Biochemist: The target is a putative esterase from Dietzia timorensis: MDDRVRQEFLEMTKNTENLGSTLGFEYVEAGPDSVVIDVPVTAKLHQPVGIVHGGVYAAIAEEVASVAGQTWLGDRGNVVGVNNNTDFLRSVSEGTLRAVGTPIHRGRSQQLWRVEISDASGRVLATSQVRLANLTPKA

The starting binder is an antibody Fv: VH: QVQLVQSGAEVKKPGASVKVSCKASGYTFMFRYIHWVRQAPGQGLEWMGWINGGFFFANFAQIFQGRVTLTRDTSISTAYMDLNRLKSDDTAVYYCARRPGLLDLGEEDGDTVWGAGTTVTVSS VL: DIQMTQSPSSLSASVGDRVTITCQASQDIDDWVNWYQQQPGKAPKLLIYDRTKLQTGVPSRFSGSGSGTDFTFTISSLQPEDIGTYYCQQLYPRDTFGGGTKLEIK

Backbone model:
Amino acid sequence: MDDRVRQEFLEMTKNTENLGSTLGFEYVEAGPDSVVIDVPVTAKLHQPVGIVHGGVYAAIAEEVASVAGQTWLGDRGNVVGVNNNTDFLRSVSEGTLRAVGTPIHRGRSQQLWRVEISDASGRVLATSQVRLANLTPKA
Amino acid sequence: QVQLVQSGAEVKKPGASVKVSCKASGYTFMFRYIHWVRQAPGQGLEWMGWINGGFFFANFAQIFQGRVTLTRDTSISTAYMDLNRLKSDDTAVYYCARRPGLLDLGEEDGDTVWGAGTTVTVSS
Amino acid sequence: DIQMTQSPSSLSASVGDRVTITCQASQDIDDWVNWYQQQPGKAPKLLIYDRTKLQTGVPSRFSGSGSGTDFTFTISSLQPEDIGTYYCQQLYPRDTFGGGTKLEIK
């Protein structure tokens, strides 16, 4: 990815109020075959006892899969989320989360994406499968 | 009503870069894709890539990976194509195009719209 | 990237003739094929999208068919205004065009 394009994306997401900007998603790679984001852990991501809220991992996975699937589908249609299954494996309270989305299946009507979320040392914190439906133009 | 207006012709030397602009009007730029297609003199159409008007996500033909950069400025509804390390066989007319898409579930919003093209000439 | 082999590269036909152009994809492209017409000195025009669907305003004499790797574009009764070069395009990631078919009217 061109660094200029990455910087323009980061500037736009800072100035646009949405869930990703609210939770601090930072795109590292965004393409049809892979999406990678970093999420710096701040207090606003914590659940009351001080570890990252489980829902944050599900939101990250949904974002990563939706962006990857839409990028792959392009203007052939629009993706919508159908199912998000996220398993929480290890807790953290600080650092930076890295999410990597890769395809399991991409077809005419549906897509399935794997999202793995790790800490800086490479330990897997959560793993997800996200299913998307492809809404395509009717005749 | 939908229009794609491209920047003017360019003459470049080998090794240089070129940036072609494509200003869109008459539709919501943010939710649609701009494609870049080129055509060398007497040759067929060659797809270069696309970029989404709302997000920076782009897809490129493999032969252009590392040489082409697609960007956009949503505030002025304009897409850009940068091609670097130009060679003489990059001489072509460069088109931008917007293909049909969904406005709402199940509804399409019309035709593919092409810009008039931008001639880029690379000569030593 | 997926290659689209289009044939013939040129053809000449009379008004009223049935014209057939074919494209073969290097792999199954799940019916994601568009067909375009380009007249000399002009930008291309979409005629058929999603293998068989007519773009708005395109006459019904134009049609698309085929499946898997083999796709066909047909003009049922050639008209004088149909002169130009025709291209297929696959849309199964990293789009590619066929080589084109130049259609001349006798």
């Amino acid at each position: 990815m061109d660094d200029r394009v990455r910087q323009e994306f980061l500037e736009m997401t800072k100035n646009t109020e949405n869930l990703g900007s609210t939770l601090g998603f930072e795109y590292v790679e965004a393409g049809p075959d892979s999406v990678v984001i970093d999420v710096p852990v701040t207090a606003k991501l914590h659940q009351p006892v001080g570890i990252v809220h489980g829902g944050v991992y599900a939101a990250i996975a949904e974002e990563v899969a939706s962006v990857a699937g839409q990028t792959w589908l392009g203007d052939r249609g629009n993706v919508v989320g159908v199912n998000n299954n996220t398993d929480f494996l290890r807790s953290v309270s600080e650092g930076t989360l890295r999410a990597v989305g890769t395809p399991i299946h991409r077809g005419r009507s549906q897509q399935l994406w794997r999202v793995e979320i790790s800490d800086a040392s490479g330990r897997v914190l959560a793993t997800s499968q996200v299913r998307l439906a492809n809404l395509t133009p009717k005749a | 009503q939908v229009q794609l207006v491209q920047s003017g012709a360019e003459v470049k030397k080998p090794g240089a870069s070129v940036k072609v602009s494509c200003k869109a009007s008459g539709y919501t730029f943010m939710f649609r894709y701009i494609h870049w297609v080129r055509q060398a003199p007497g040759q067929g159409l060659e797809w270069m890539g696309w970029i989404n008007g709302g997000f920076f996500f782009a897809n490129f033909a493999q032969i252009f990976q590392g040489r082409v950069t697609l960007t956009r400025d949503t505030s002025i509804s304009t897409a850009y194509m940068d091609l670097n390390r130009l060679k003489s066989d990059d001489t072509a007319v460069y088109y931008c195009a917007r293909r049909p898409g969904l406005l709402d579930l199940g509804e399409e919003d019309g035709d593919t719209v092409w810009g008039a093209g931008t001639t880029v000439t690379v000569s030593s | 990237d997926i290659q689209m082999t289009q044939s013939p590269s040129s053809l000449s036909a009379s008004v009223g003739d049935r014209v057939t152009i074919t494209c073969q994809a290097s792999q199954d492209i799940d019916d994601w094929v568009n067909w375009y017409q380009q007249q000399p000195g002009k930008a291309p025009k979409l005629l058929i999208y999603d293998r068989t669907k007519l773009q708005t305003g395109v006459p019904s004499r134009f049609s698309g068919s085929g499946s898997g790797t083999d796709f066909t574009f047909t003009i049922s009764s050639l008209q004088p205004e149909d002169i130009g070069t025709y291209y297929c395009q696959q849309l199964y990631p990293r789009d590619t065009f066929g080589g084109g078919t130049k259609l001349e009217i006798k």

How does it sit?

Structural biologist: The structures are computed, as is every verdict on whether a swap helps, harms or maintains binding. Numbering runs sequentially along each chain, and residues not marked heavy or light are the target's.

Heavy F56 lies against the helix bearing V5, E8, F9 and M12, with heavy F57 beside it. Heavy Y33 and heavy W50 meet the stretch from Q70 to D75, and heavy H35 and heavy R99 bond to D75. Light W32 rests on R76 and R108, light Y92 and light P93 cover W72, and light D50 and light R94 pair with R108 and D33, respectively.

Biochemist: What happens in the first round, with heavy Y33→A/W50→F?

Structural biologist: The pair is predicted to be deleterious. Heavy Y33 hydrogen-bonds to Q70 and lies over G74 and D75, whereas alanine reaches only D75. Heavy position 50 trades T71 for G74. Shrinking both aromatics probably leaves this stretch poorly covered, though I can't divide the blame. The starting design remains our baseline.

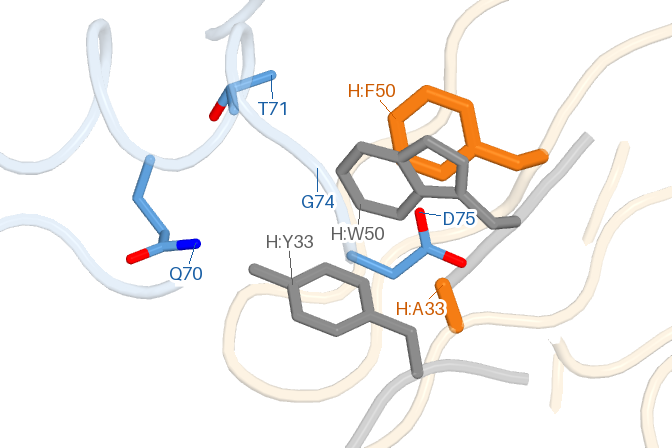
Heavy Y33→A/W50→F near target Q70, T71, G74 and D75, with old side chains gray, new ones orange and target residues blue. In every panel, a dashed line is a polar contact in that particular model; the text follows the consensus of the predictions, so the two can differ.

Biochemist: And heavy F55→H with light D50→A?

Structural biologist: That comes out behind in the prediction. Heavy F55 only grazes F9 and M12, and histidine makes no lasting contact. Alanine removes the salt bridge from light D50 to R108. Light D31 picks up that arginine, but light D30 loses its backbone hydrogen bond there, so the replacement may be incomplete.

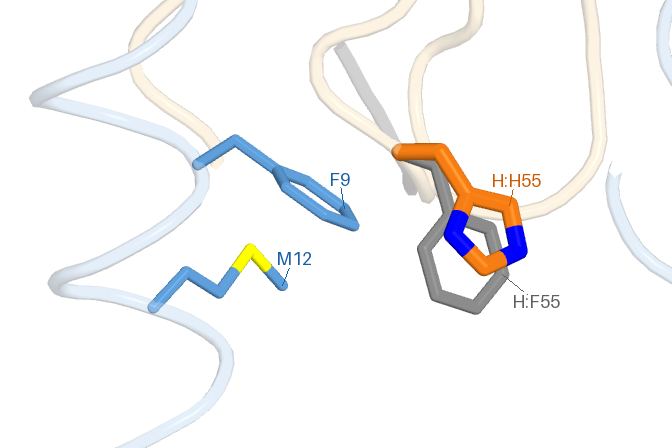
Heavy F55→H beside target F9 and M12.

Biochemist: What about light Y92→H/P93→N?

Structural biologist: These swaps are predicted to be beneficial, and they enter the baseline. The old residues simply lean on W72. The new ones keep that contact, while light H92 adds backbone hydrogen bonds with W72 and R76, and light N93 hydrogen-bonds to D33. Heavy R72 also gains a salt bridge to E8. Adding polar bonds without uncovering the tryptophan plausibly explains the gain.

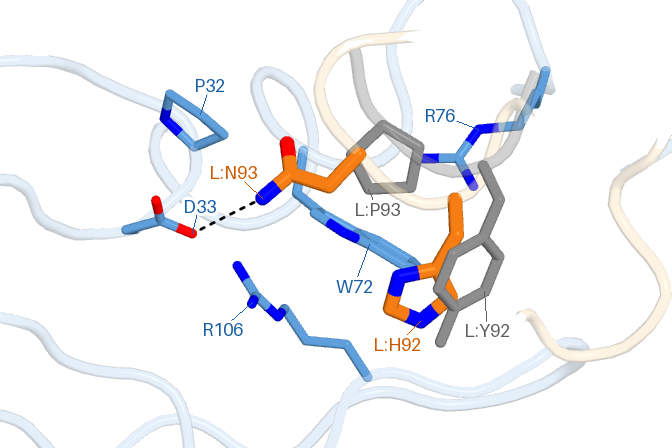
Light Y92→H/P93→N among target P32, D33, W72, R76 and R106.

Biochemist: How does heavy L103→Q with light D50→N fare?

Structural biologist: It falls behind the baseline in the prediction. Heavy position 103 loses a faint touch on N78. Asparagine has roughly aspartate's shape but no charge, so light N50 only skims R108. Light D31 again steps in, and the heavy R72 bridge to E8 disappears. Both replacements of light D50 suggest its charge matters, though neither comes alone.

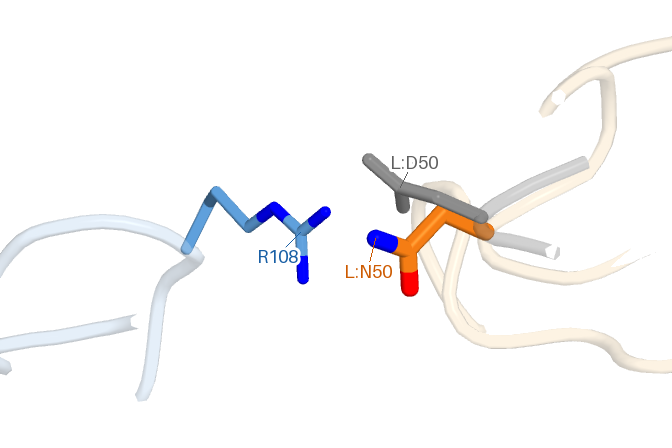
Light D50→N next to target R108.

Biochemist: What do heavy Y33→R/N59→D do?

Structural biologist: They are predicted to be strongly deleterious. In the baseline, heavy Y33 covers G74 and D75, and heavy N59 rests on P32. The variant has no reliable placement, so I can't describe new contacts. Arginine might seem suited to D75, but heavy R99 already pairs with it, and the new aspartate could end up near the acidic D33.

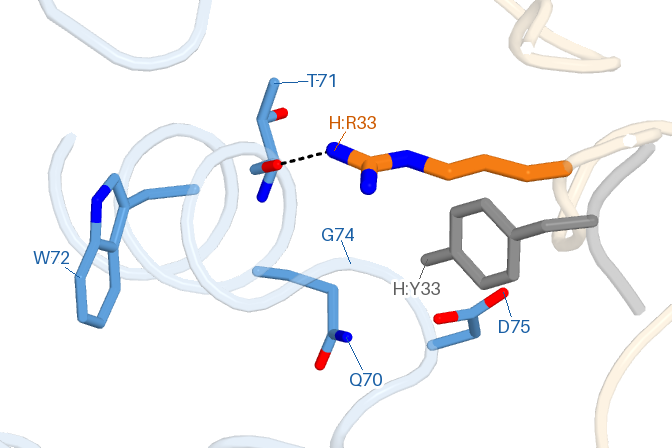
Heavy Y33→R by target Q70, T71, W72, G74 and D75.

Biochemist: Next is heavy F56→V with light L91→Q.

Structural biologist: The prediction puts this behind. Heavy F56 currently spans M1, V5, R6 and F9, while the smaller valine meets V5, E8 and F9. Light Q91 preserves the leucine's contacts with R76 and adds a hydrogen bond to D75. That bond may not repay the reduced nonpolar surface on the helix, or the cost of burying a polar amide.

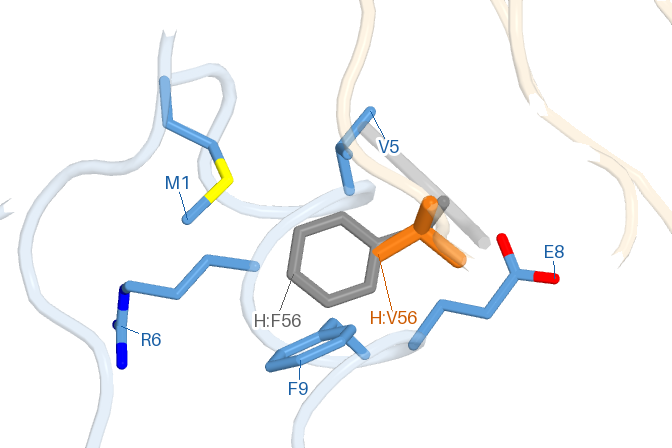
Heavy F56→V against target M1, V5, R6, E8 and F9.

Biochemist: And heavy F57→L with light R94→G?

Structural biologist: This combination is predicted to be deleterious. Heavy F57 reaches M1, F9, Y27, A30 and V67, whereas leucine settles against Q70. Glycine gives up light R94's salt bridge to D33, and heavy R72 parts from E8. Lost packing or lost charge pairing could account for it, and this round can't separate them.

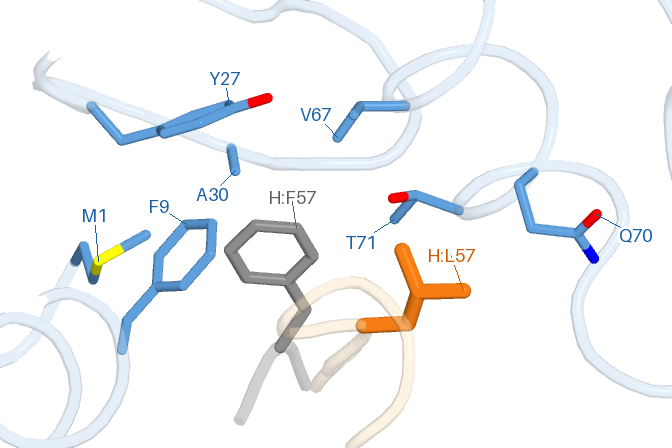
Heavy F57→L with target M1, F9, Y27, A30, V67, Q70 and T71.

Biochemist: Where does heavy F56→N with light K53→T land?

Structural biologist: Far behind in the prediction, with the binder sitting differently. Asparagine keeps none of heavy F56's hold on the helix, heavy T69 lets go of D2, and light T53 only brushes A139, where the lysine rested. A small polar amide is a poor partner for V5 and F9, so I suspect the heavy swap most.

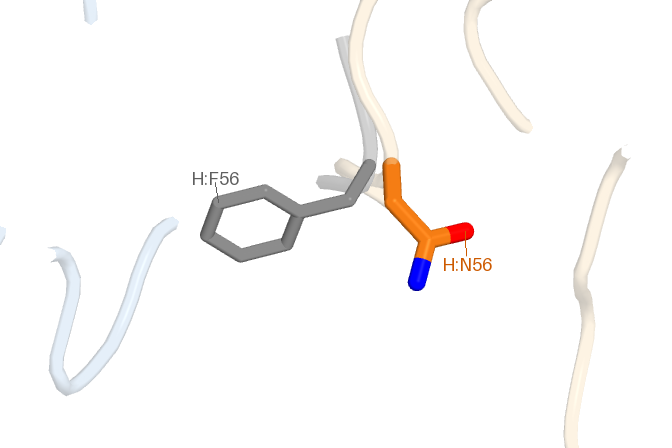
Heavy F56→N, with the old binder laid onto the new pose and no target residue near enough to draw.

Biochemist: What about heavy R99→K/L102→F?

Structural biologist: Together they are predicted to be deleterious. Lysine retains the positive charge yet hardly reaches D75, where arginine both packs and forms a salt bridge. Arginine's longer reach and broad, flat tip may be needed. Heavy F102 keeps the leucine's contacts with G77 and L135 through P137 but drops N78, and heavy F57 loses some packing too.

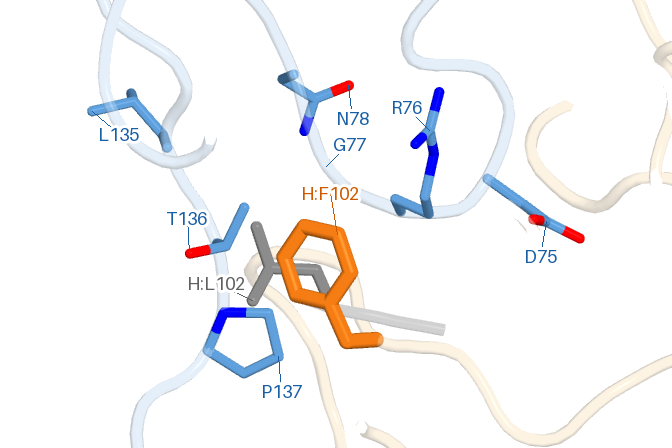
Heavy L102→F near target G77, N78 and L135 through P137, with the old binder laid onto the new pose.

Biochemist: How about heavy F57→K with light W32→Q?

Structural biologist: The predicted effect is severely deleterious, and no dependable pose emerges. Heavy F57 occupies a largely nonpolar patch around F9, A30 and V67, where a charge would probably be costly. Light W32 lies against R76 and R108, and glutamine lacks the aromatic face that suits arginines. Either swap could contribute.

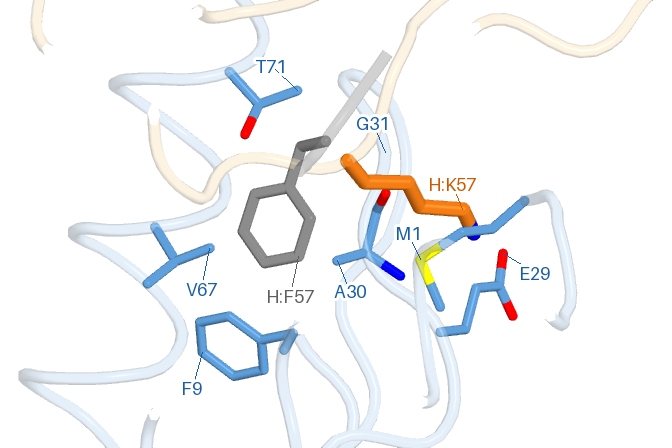
Heavy F57→K near target F9, A30, V67 and T71, with the variant laid onto the baseline's pose.

Biochemist: And heavy F31→N/F57→L?

Structural biologist: This pair comes out ahead in the prediction and joins the baseline. Heavy position 31 has no stable target contact before or after. Heavy L57 again leaves the phenylalanine's patch for Q70, and heavy T69 gains packing against R4. The contacts don't readily explain the improvement. Since leucine is tolerated here, light R94→G becomes the likelier culprit in round seven, unless heavy F31→N is compensating.

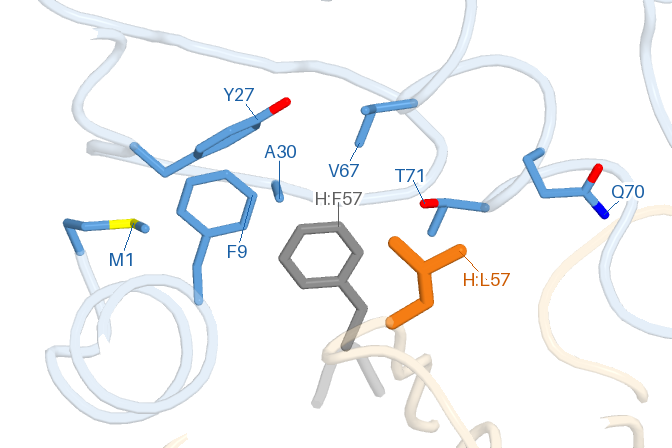
Heavy F57→L amid target F9, Y27, A30, V67, Q70 and T71.

Biochemist: What comes of heavy W50→Y/L103→E?

Structural biologist: They are predicted to be deleterious. Tyrosine hydrogen-bonds to the backbone of T71 and W72 and stays on G74, but lacks tryptophan's packing on T71. Glutamate abandons the leucine's contact with P137. Heavy Y33 also loses its bond to the G74 backbone, and light N93 its bond to D33. The new hydrogen bonds apparently don't cover those losses.

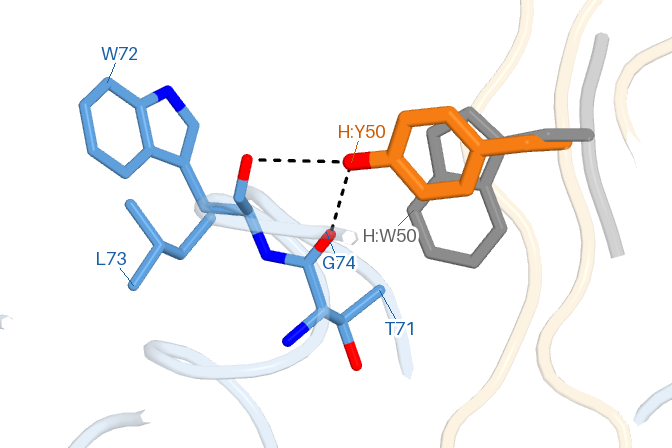
Heavy W50→Y alongside target T71, W72, L73 and G74.

Biochemist: What does heavy G53→I/A58→L give?

Structural biologist: A design that comes out ahead in the prediction, so both swaps carry forward. Heavy A58 scarcely meets T71, while leucine reaches V5, a natural nonpolar partner. Heavy T69 also settles on V5 and light R94 on P32, although heavy F55 leaves M12. Heavy position 53 makes no persistent contact either way. It might shape the loop, so I can't credit the leucine alone.

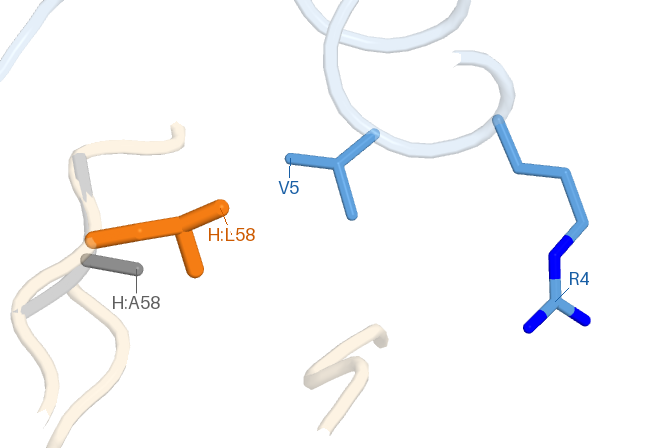
Heavy A58→L near target R4 and V5.

Biochemist: And heavy L102→W/E108→D?

Structural biologist: That is predicted to be neutral, and the baseline stays. Tryptophan keeps the leucine's contact with P137 and extends to G77 and N78. Neither acid at heavy position 108 engages the target steadily. There seems to be room for a larger ring, but no evident reward.

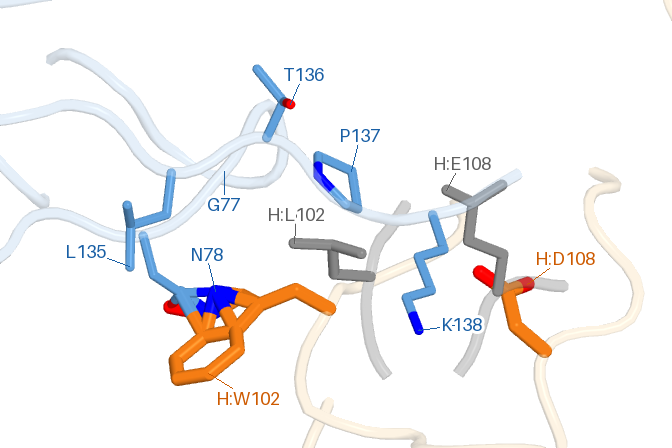
Heavy L102→W/E108→D with target G77, N78 and L135 through K138.

Biochemist: How do heavy F56→R/L58→N do?

Structural biologist: They come out behind in the prediction. Heavy F56 covers V5, E8, F9 and M12, and arginine holds none of them, even the acidic E8. Heavy N58 leaves V5 and only glances off A30 and T71. Heavy L102 gains a backbone hydrogen bond with N78, but heavy L57, T69 and R72 all lose contacts. This helix face appears to prefer nonpolar partners.

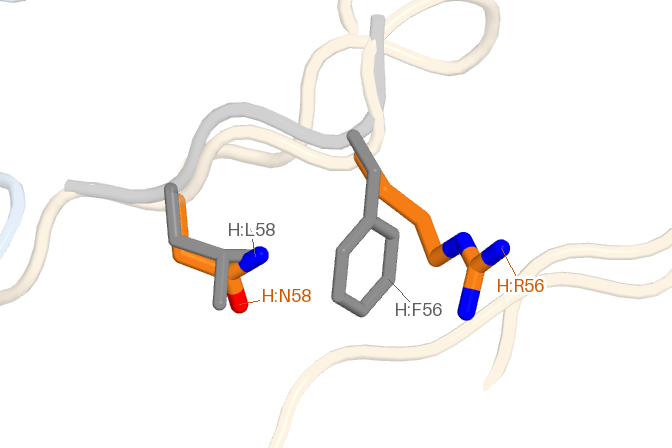
Heavy F56→R/L58→N, with the old binder laid onto the new pose and no target residue within drawing range.

Biochemist: And light D31→L/W32→Q?

Structural biologist: These are predicted to be deleterious. Light L31 packs against R108, which the aspartate only grazed. Light Q32 hydrogen-bonds and packs with R76 but gives up tryptophan's contact with R108, and light D30 and light D50 both release that arginine. The ring may organize this cluster. A pose survives here, hinting that heavy F57→K contributes to the collapse in round ten.

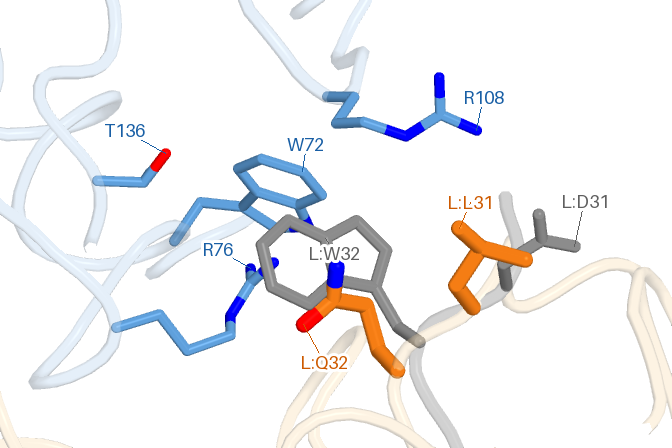
Light D31→L/W32→Q around target W72, R76, R108 and T136.

Biochemist: Which design is best overall?

Structural biologist: The one carrying light Y92→H/P93→N and heavy F31→N/G53→I/F57→L/A58→L. It comes out far ahead of the start in the prediction, with a confidently modelled interface, though real binding is unknown.

Its sequence is: VH: QVQLVQSGAEVKKPGASVKVSCKASGYTFMNRYIHWVRQAPGQGLEWMGWINIGFFLLNFAQIFQGRVTLTRDTSISTAYMDLNRLKSDDTAVYYCARRPGLLDLGEEDGDTVWGAGTTVTVSS VL: DIQMTQSPSSLSASVGDRVTITCQASQDIDDWVNWYQQQPGKAPKLLIYDRTKLQTGVPSRFSGSGSGTDFTFTISSLQPEDIGTYYCQQLHNRDTFGGGTKLEIK

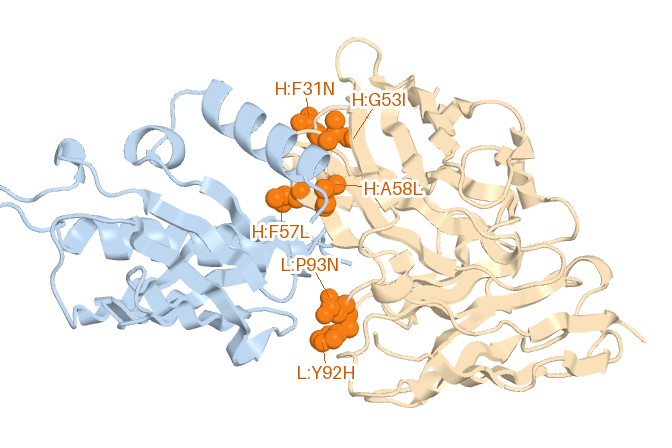
The final complex, with the target pale blue, the binder pale orange and side chains that differ from the start as orange spheres.

Biochemist: So what does this target want from a binder?

Structural biologist: The swaps come in pairs, so individual preferences are inferences. On the helix from V5 to M12, the predictions favor nonpolar cover from heavy F56 and heavy L58, with heavy L57 nearby on Q70. From Q70 to D75, they favor the large aromatics heavy Y33 and heavy W50, with heavy H35 and heavy R99 bonding to D75.

For R76 and R108, they favor the ring of light W32 and the negative charge of light D50. Around W72 and D33, they favor light H92 and light N93, which hydrogen-bond as well as pack, and the positive charge of light R94.

They argue against small or polar residues at heavy position 56, lysine at heavy position 57, and trading away the central aromatics or salt bridges, even for a look-alike side chain or an extra hydrogen bond.